Target, an aldehyde dehydrogenase from Niabella (possibly a single domain of it): MSYTLDGEILNDLLLINNDRIAGYNRAIDELEDAEDAGLKNLFQHYIDNSNIFITELTDELKASEQPVATGTTGSGKIYKAWMEIKAFFTGNDRQTILNSCEAIEDAAKKAYETALNQPGLLPETFLLIERQSNHLVKAHDQIKKLRDA

Starting design, a 75-residue minibinder: MTKKESMLLWAKHQKDNAARNGDPDLAELYKDLYDAIDQDRPASYFEAALDKARRRGVNPEIVAKAELAVRRYLA

Predicted complex (target, then binder):
Amino acid sequence: MSYTLDGEILNDLLLINNDRIAGYNRAIDELEDAEDAGLKNLFQHYIDNSNIFITELTDELKASEQPVATGTTGSGKIYKAWMEIKAFFTGNDRQTILNSCEAIEDAAKKAYETALNQPGLLPETFLLIERQSNHLVKAHDQIKKLRDA
Amino acid sequence: MTKKESMLLWAKHQKDNAARNGDPDLAELYKDLYDAIDQDRPASYFEAALDKARRRGVNPEIVAKAELAVRRYLA
Repeated sequence: MSYTLDGEILNDLLLINNDRIAGYNRAIDELEDAEDAGLKNLFQHYIDNSNIFITELTDELKASEQPVATGTTGSGKIYKAWMEIKAFFTGNDRQTILNSCEAIEDAAKKAYETALNQPGLLPETFLLIERQSNHLVKAHDQIKKLRDA
Repeated sequence: MTKKESMLLWAKHQKDNAARNGDPDLAELYKDLYDAIDQDRPASYFEAALDKARRRGVNPEIVAKAELAVRRYLA
């Protein structure tokens, strides 16, 4: 299966958002302390955001007549680089979970930056990715503050 | 954000990105498109910018994408 450049990028970011959702679901499952209810709510908010992002990426793929990835076969460079960091996601206490979340958010932010720096993006692709990137920058900043508090 | 404002943001970003990547002919294409959008130039200005990029050997896949973006904007 062959993608345009824009289609490959959109699909890689779709796959990253799927992995981000899985990561935050795991983080929620591993938080057992009652005082962590606020943190679990924040993590659920990020899951909800990634589900919205996946819908937006899927809609753009369909509008540009590009296939929507259902697995990682044929994934592009951005997703492959992202996969190298997944082996390090661990968490069994608040601080360790926040360290892992910060690392994942930093990697997601950098993946979006790499996507935005690709030459020849169409306006629709650029605008969508730029808006999602701005949300991830804010998410990364928020997780970093919680980790360092 | 209006269609014009969105296209200006896109063209500026693509110009800056091309310059950072050391591709001055591609940067000039996006600069010409930015100026044509900003000044509300007729289609002939956009076509001239695209033709110049083709003559300078800018990656034809990228020029074709820029042409598509221009056609959608002017439609």

The site centered on target residues 116 to 127, where a loop from Q118 to L122 joins the helix bearing L116 and N117 to the helix bearing P123, E124, F126 and L127. Target T4, L5 and D6 lay alongside. All structures here were predictions, and every effect on binding was computed from them rather than measured.

From helix 1 of the starting binder, W10, H13 and N17 hydrogen-bonded to the target backbone at L121, L116 and N117, respectively, while S6, M7, L9 and W10 lay across target P123, F126 and L127. From helix 4, I62 rested on the target loop, A69 met target P123, and K65 and R72 formed salt bridges with target D6 and E124.

## Variant 1: L9M/I62T

With L9M/I62T, the modelled complex seemed more loosely bound than the starting design. Binder L9 had packed against target F126, whereas methionine only grazed F126 and E130. On helix 4, the smaller, more polar threonine gave up the contacts of I62 with target P119 and G120. Either loss of nonpolar packing could have been responsible, and the starting design remained the running best.

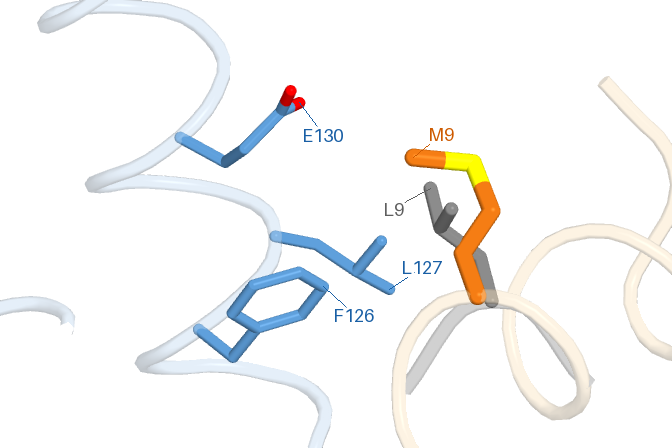
L9M beside target F126, L127 and E130, with the old side chain in gray, the new one in orange and target residues in blue. In every panel, a dashed line is a polar contact in that particular model; only those that persist from model to model count as bonds in the text.

## Variant 2: S6M

The interface after S6M was predicted to be more stable. Serine on helix 1 had reached only target L127, but the longer methionine spread over P123, E124 and L127, and binder M1 also settled against L127. This added coverage plausibly outweighed the contacts lost between binder L9 and target F126, binder I62 and target G120, and binder R72 and target E124. S6M was carried forward as the running best.

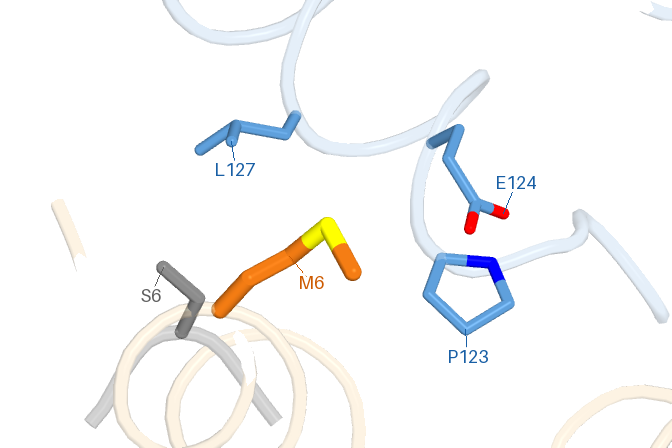
S6M with target P123, E124 and L127.

## Variant 3: N17D

With N17D in place, the target was predicted to be engaged far worse than by the running best. Aspartate still touched target N117 but lost the hydrogen bond to its backbone. Elsewhere, binder R72 regained its salt bridge to target E124, and binder M6 left that residue. The likely problem was a negative charge, costly to desolvate, placed near the backbone carbonyls at the end of a target helix. N17D was dropped.

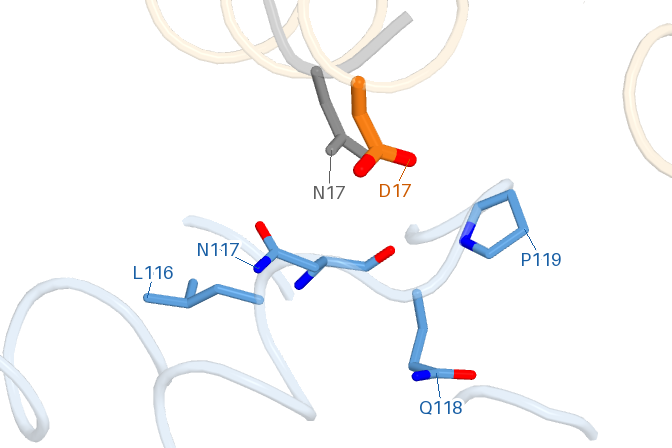
N17D with target L116, N117, Q118 and P119.

## Variant 4: H13S/A69L

For H13S/A69L, predicted affinity fell far below that of the running best. Binder H13 had hydrogen-bonded to the backbone of target L116 and packed against L116 and F126, while binder A69 had sat against target P123. The variant could not be placed reliably on the target, so its contacts were unknown. Serine may have been too short, leucine too bulky, or both. Neither was kept.

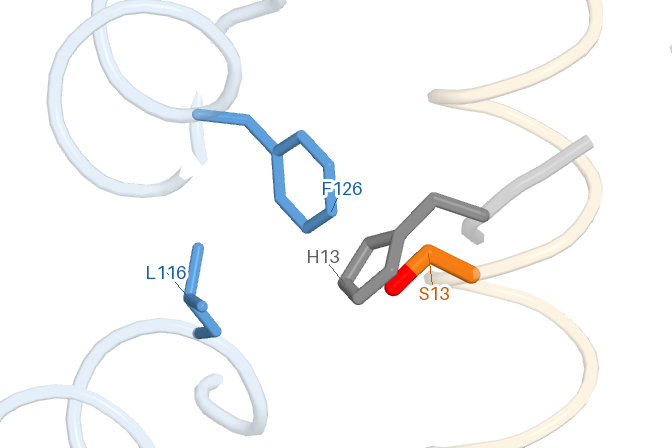
H13S with target L116 and F126.

## Variant 5: M6I/L68A

The computed effect of M6I/L68A on binding was strongly unfavorable. Isoleucine at binder position 6 retained target L127 but not P123 or E124, and alanine on helix 4 gave up the packing of L68 against target L122. Binder M1 also left target L127, although the bridge from binder R72 to target E124 returned. Nonpolar coverage thinned on both helices, so this variant alone could not assign the cost. The running best was unchanged.

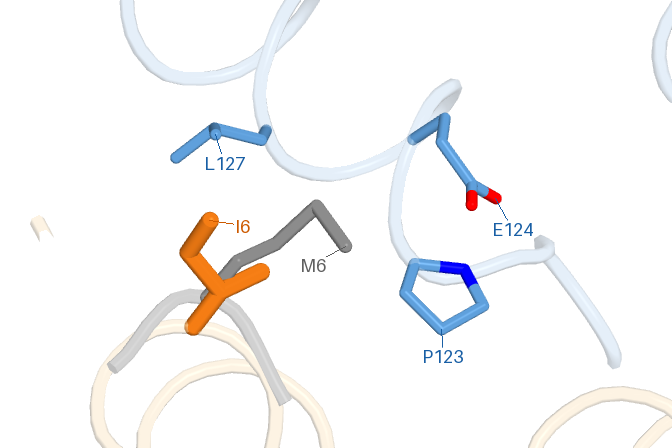
M6I with target P123, E124 and L127.

## Variant 6: W10M/H13D

With W10M/H13D, the modelled complex seemed far more loosely bound. No dependable pose emerged. Binder W10 and H13 had each combined a hydrogen bond to the target backbone with ring packing on target F126, and W10 had also covered target P123. Neither methionine nor aspartate offers a ring or an NH donor in its side chain, which may explain the result without separating their roles. Both were discarded.

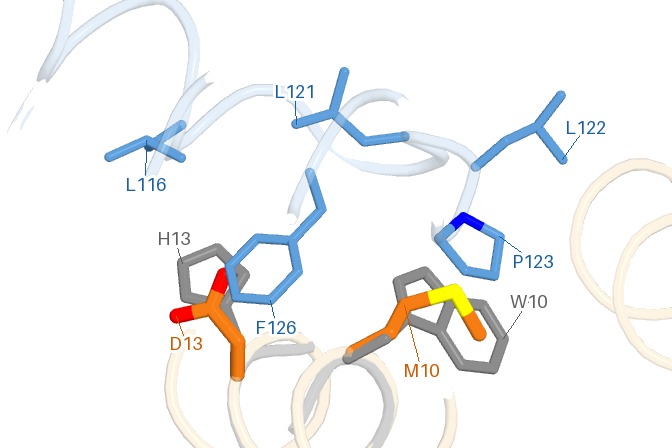
W10M/H13D laid onto the earlier design's pose, with target L116, L121, L122, P123 and F126.

## Variant 7: Q14F/K65R

The interface after Q14F/K65R was predicted to be more stable. On helix 1, Q14 had hydrogen-bonded to the backbone of target L121; phenylalanine instead packed among target Q118, P119, L121 and F126, a largely nonpolar surface suited to a ring. Arginine repeated what K65 had done: a salt bridge to target D6, a hydrogen bond to the G120 backbone, and packing on G120 and L122.

Binder L26 also gained contact with target P119, and binder N17 exchanged its bond to the backbone of target N117 for another hydrogen bond to that residue. Both substitutions joined S6M in the new running best.

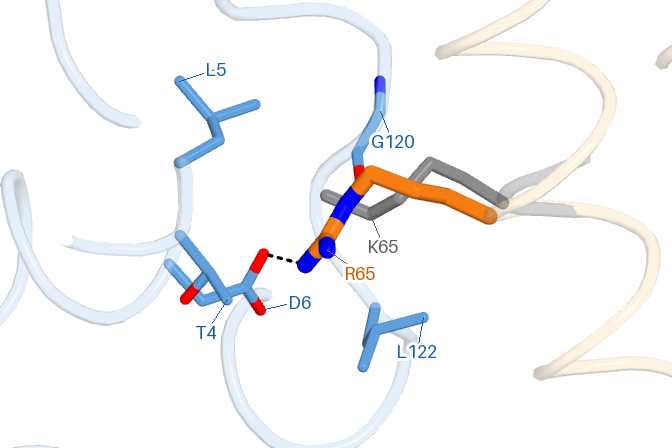
K65R with target T4, L5, D6, G120 and L122.

## Variant 8: L26R

With L26R in place, the target was predicted to be engaged about as well as by the running best. Arginine on helix 2 packed against target P119 as leucine had, probably using the hydrocarbon part of its side chain, while binder N17 lost its packing on target N117. Leucine was retained.

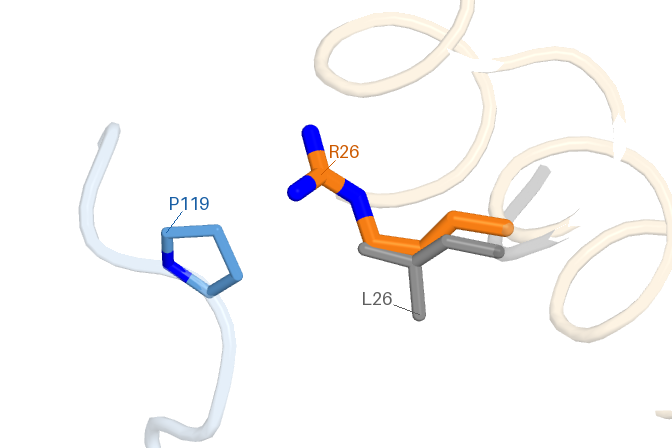
L26R with target P119.

## Variant 9: M6S/N17L

For M6S/N17L, predicted affinity stayed about level. Serine at binder position 6 again touched only target L127, and binder M1 lost its contact there. Leucine at binder position 17 traded the hydrogen bond to target N117 for packing on N117 and P119. Either the changes offset each other, or M6 mattered less in this background. The pair was not adopted.

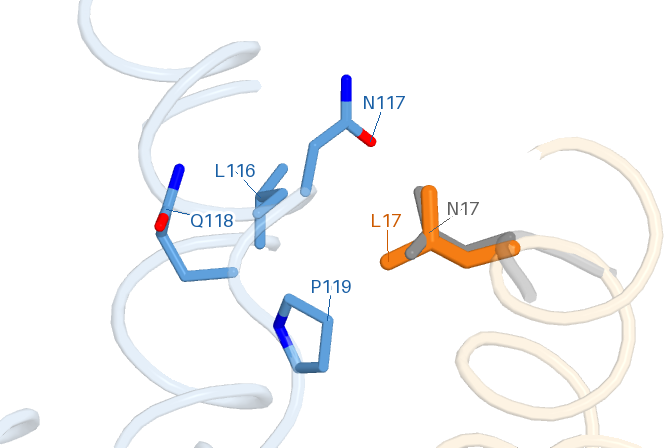
N17L with target L116, N117, Q118 and P119.

## Variant 10: N17A/Y30K

The computed effect of N17A/Y30K on binding was essentially null. Alanine could not hydrogen-bond as N17 had, and only brushed target N117. Position 30 on helix 2 stayed peripheral, with tyrosine skimming target G120 and lysine skimming P119. The hydrogen bond therefore looked dispensable here, consistent with charge having been the trouble in N17D. The running best stood.

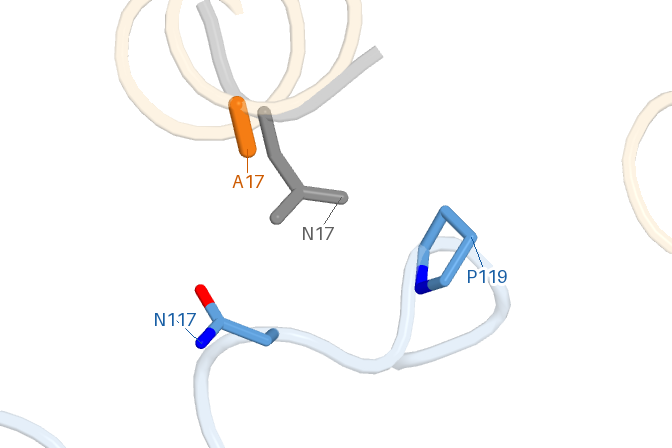
N17A with target N117 and P119.

## Variant 11: R72N

With R72N, the modelled complex seemed about as tightly bound. In the running best, R72 on helix 4 made only glancing contact with target L122, and asparagine made no persistent contact. There was apparently little to lose, and R72 was left in place.

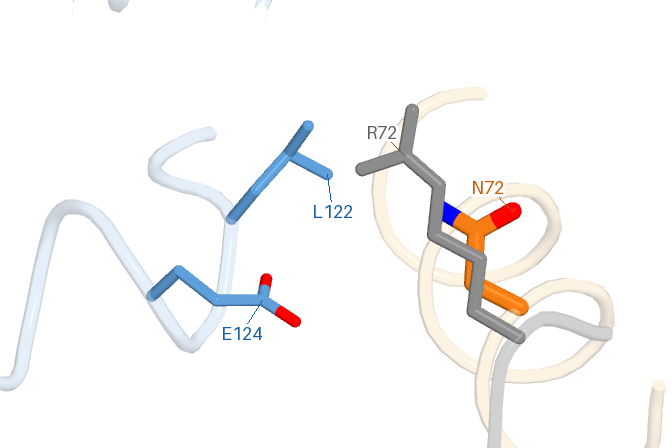
R72N with target L122 and E124.

## Variant 12: M6F/A69R

The interface after M6F/A69R was predicted to be far less stable. Binder M6 and A69 had both packed against target P123, from different helices, and with both enlarged no reliable pose was found. Crowding around the proline was a plausible cause. Position 69 had also grown in H13S/A69L, but neither pair isolated it. These substitutions were set aside.

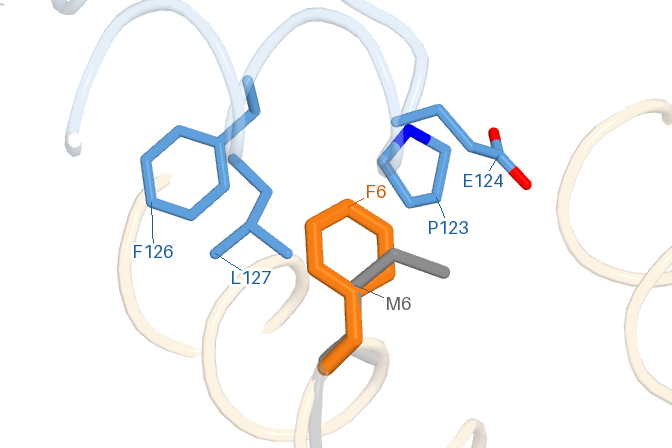
M6F laid onto the earlier design's pose, with target P123, E124, F126 and L127.

## Variant 13: R65K

With R65K in place, the target was predicted to be engaged about as well as by the running best. Lysine kept the salt bridge to target D6, the hydrogen bond to the G120 backbone and the packing on G120 and L122. Either long cationic side chain seemed to serve, so this reversion pointed to Q14F as the main source of the gain in variant 7. R65 stayed.

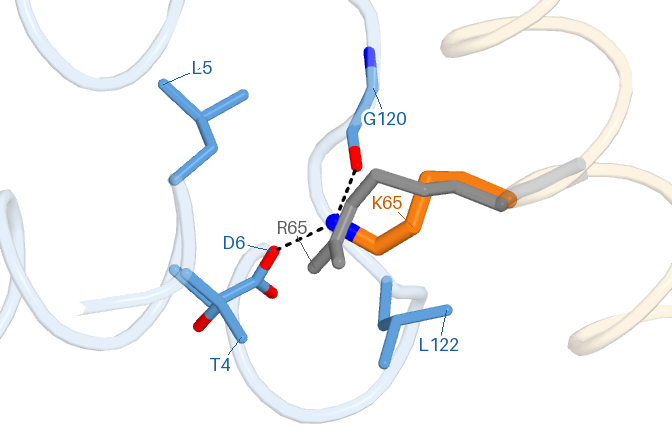
R65K with target T4, L5, D6, G120 and L122.

## Variant 14: R65K/L68M

For R65K/L68M, predicted affinity remained about level. Lysine again preserved the contacts of R65, and methionine packed on target L122 as binder L68 had. A nonpolar side chain of similar bulk thus appeared sufficient at position 68. The running best did not change.

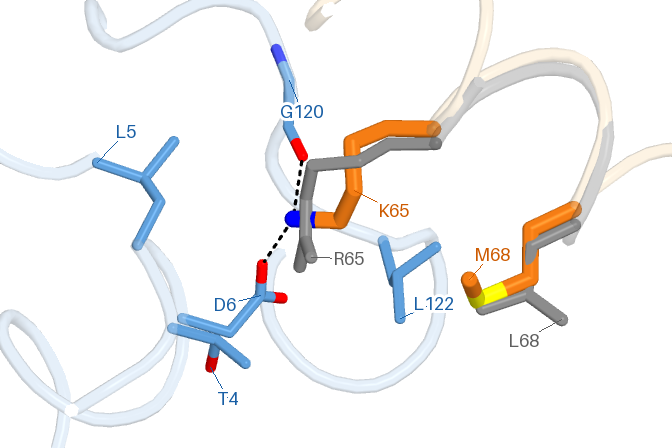
R65K/L68M with target T4, L5, D6, G120 and L122.

## Variant 15: F14W

The computed effect of F14W on binding was close to neutral. Tryptophan kept the contacts of phenylalanine and extended to target L116 and N117, while binder N17 lost its packing on N117. The larger ring may partly have taken over surface that was already covered. F14 was retained.

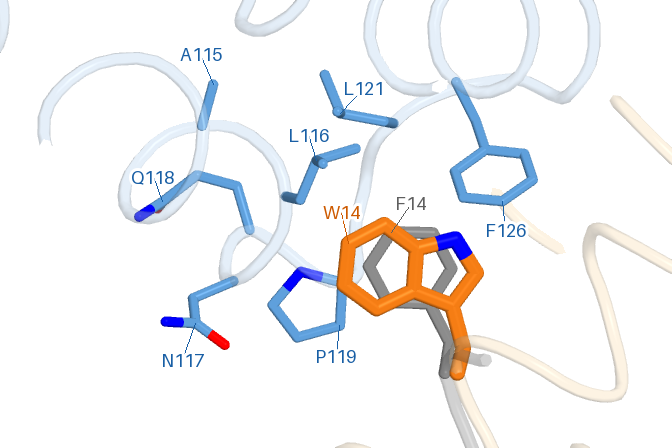
F14W with target A115, L116, N117, Q118, P119, L121 and F126.

## Variant 16: M6I

With M6I alone, the modelled complex seemed about as tightly bound. Isoleucine packed on target P123 and L127, giving up only E124. This cast suspicion on L68A for the large loss in variant 5, although that variant lacked F14 and R65 and its isoleucine had missed P123. M6 was kept.

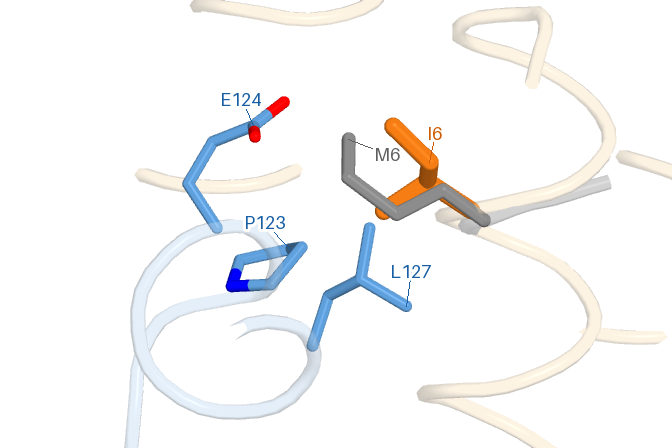
M6I with target P123, E124 and L127.

## Variant 17: N17L

The interface after N17L was predicted to be about as stable as before. Leucine again replaced the hydrogen bond to target N117 with packing on N117 and P119. Since it brought no clear gain alone, it had probably not masked a loss from M6S in variant 9. The running best kept N17.

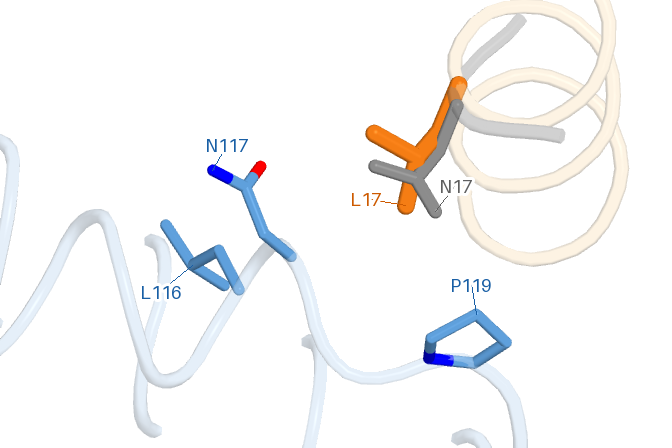
N17L with target L116, N117 and P119.

## Variant 18: M1D

With M1D in place, the target was predicted to be engaged about as well as by the running best. Methionine at the binder's N-terminus had rested on target L127, whereas aspartate made no lasting contact. Packing from a presumably mobile chain end seemed to be worth little. M1D was not carried forward.

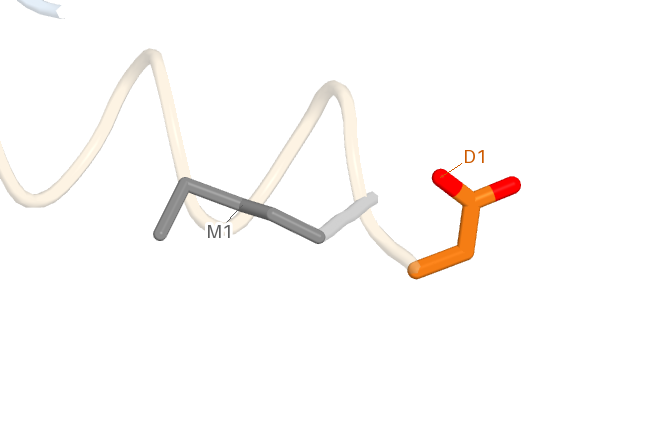
M1D, with the old binder laid onto the new pose and no target residue near enough to be drawn.

## Variant 19: A69K

For A69K, predicted affinity fell sharply. Lysine still touched target P123 and added a salt bridge to target E124. However, binder F14 lost target Q118, binder L26 lost target P119, and binder R65 lost its packing on target G120. The longer side chain probably shifted the binder away from the loop, at a cost the salt bridge could not repay. This fitted both earlier variants that enlarged position 69, and alanine was retained.

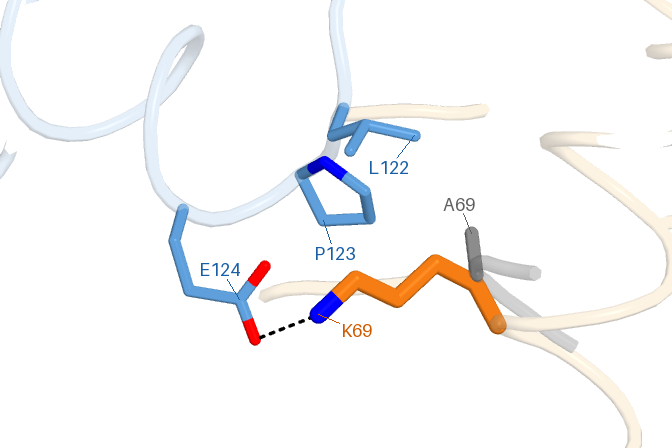
A69K with target L122, P123 and E124.

## The final design

The best design overall was variant 7, carrying S6M/Q14F/K65R. Its interface was modelled with confidence, and it was predicted to bind far better than the starting design.

Final sequence: MTKKEMMLLWAKHFKDNAARNGDPDLAELYKDLYDAIDQDRPASYFEAALDKARRRGVNPEIVARAELAVRRYLA

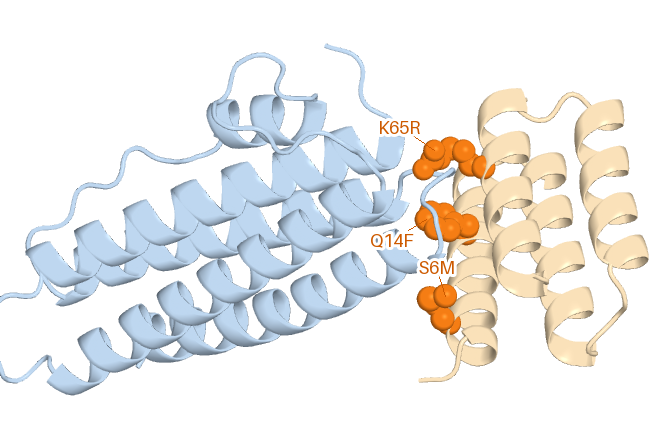
The whole final complex, with the target in pale blue, the binder in pale orange and side chains that differ from the start as orange spheres.

## What this target wants from a binder

The predictions favored close, largely nonpolar packing around the target loop and the neighboring P123, F126 and L127. At binder position 14 they favored an aromatic ring, either phenylalanine or tryptophan. Binder W10 and H13 appeared to anchor helix 1 through ring packing and hydrogen bonds to the target backbone, although they were only replaced in paired substitutions. Methionine at position 6 helped early, but isoleucine and serine were tolerated later.

On helix 4, the predictions favored alanine at 69 against target P123, lysine or arginine at 65 facing target D6 and G120, and leucine or methionine at 68 against target L122. Support for keeping I62 was more tentative. Binder positions 1, 26, 30 and 72 accepted the substitutions tried, and position 17 accepted uncharged side chains.

The changes most clearly disfavored by the predictions were aspartate at 17 and a long side chain at 69, even one that formed a new salt bridge. Less certainly, they also argued against shortening L68 or removing the rings at 10 and 13.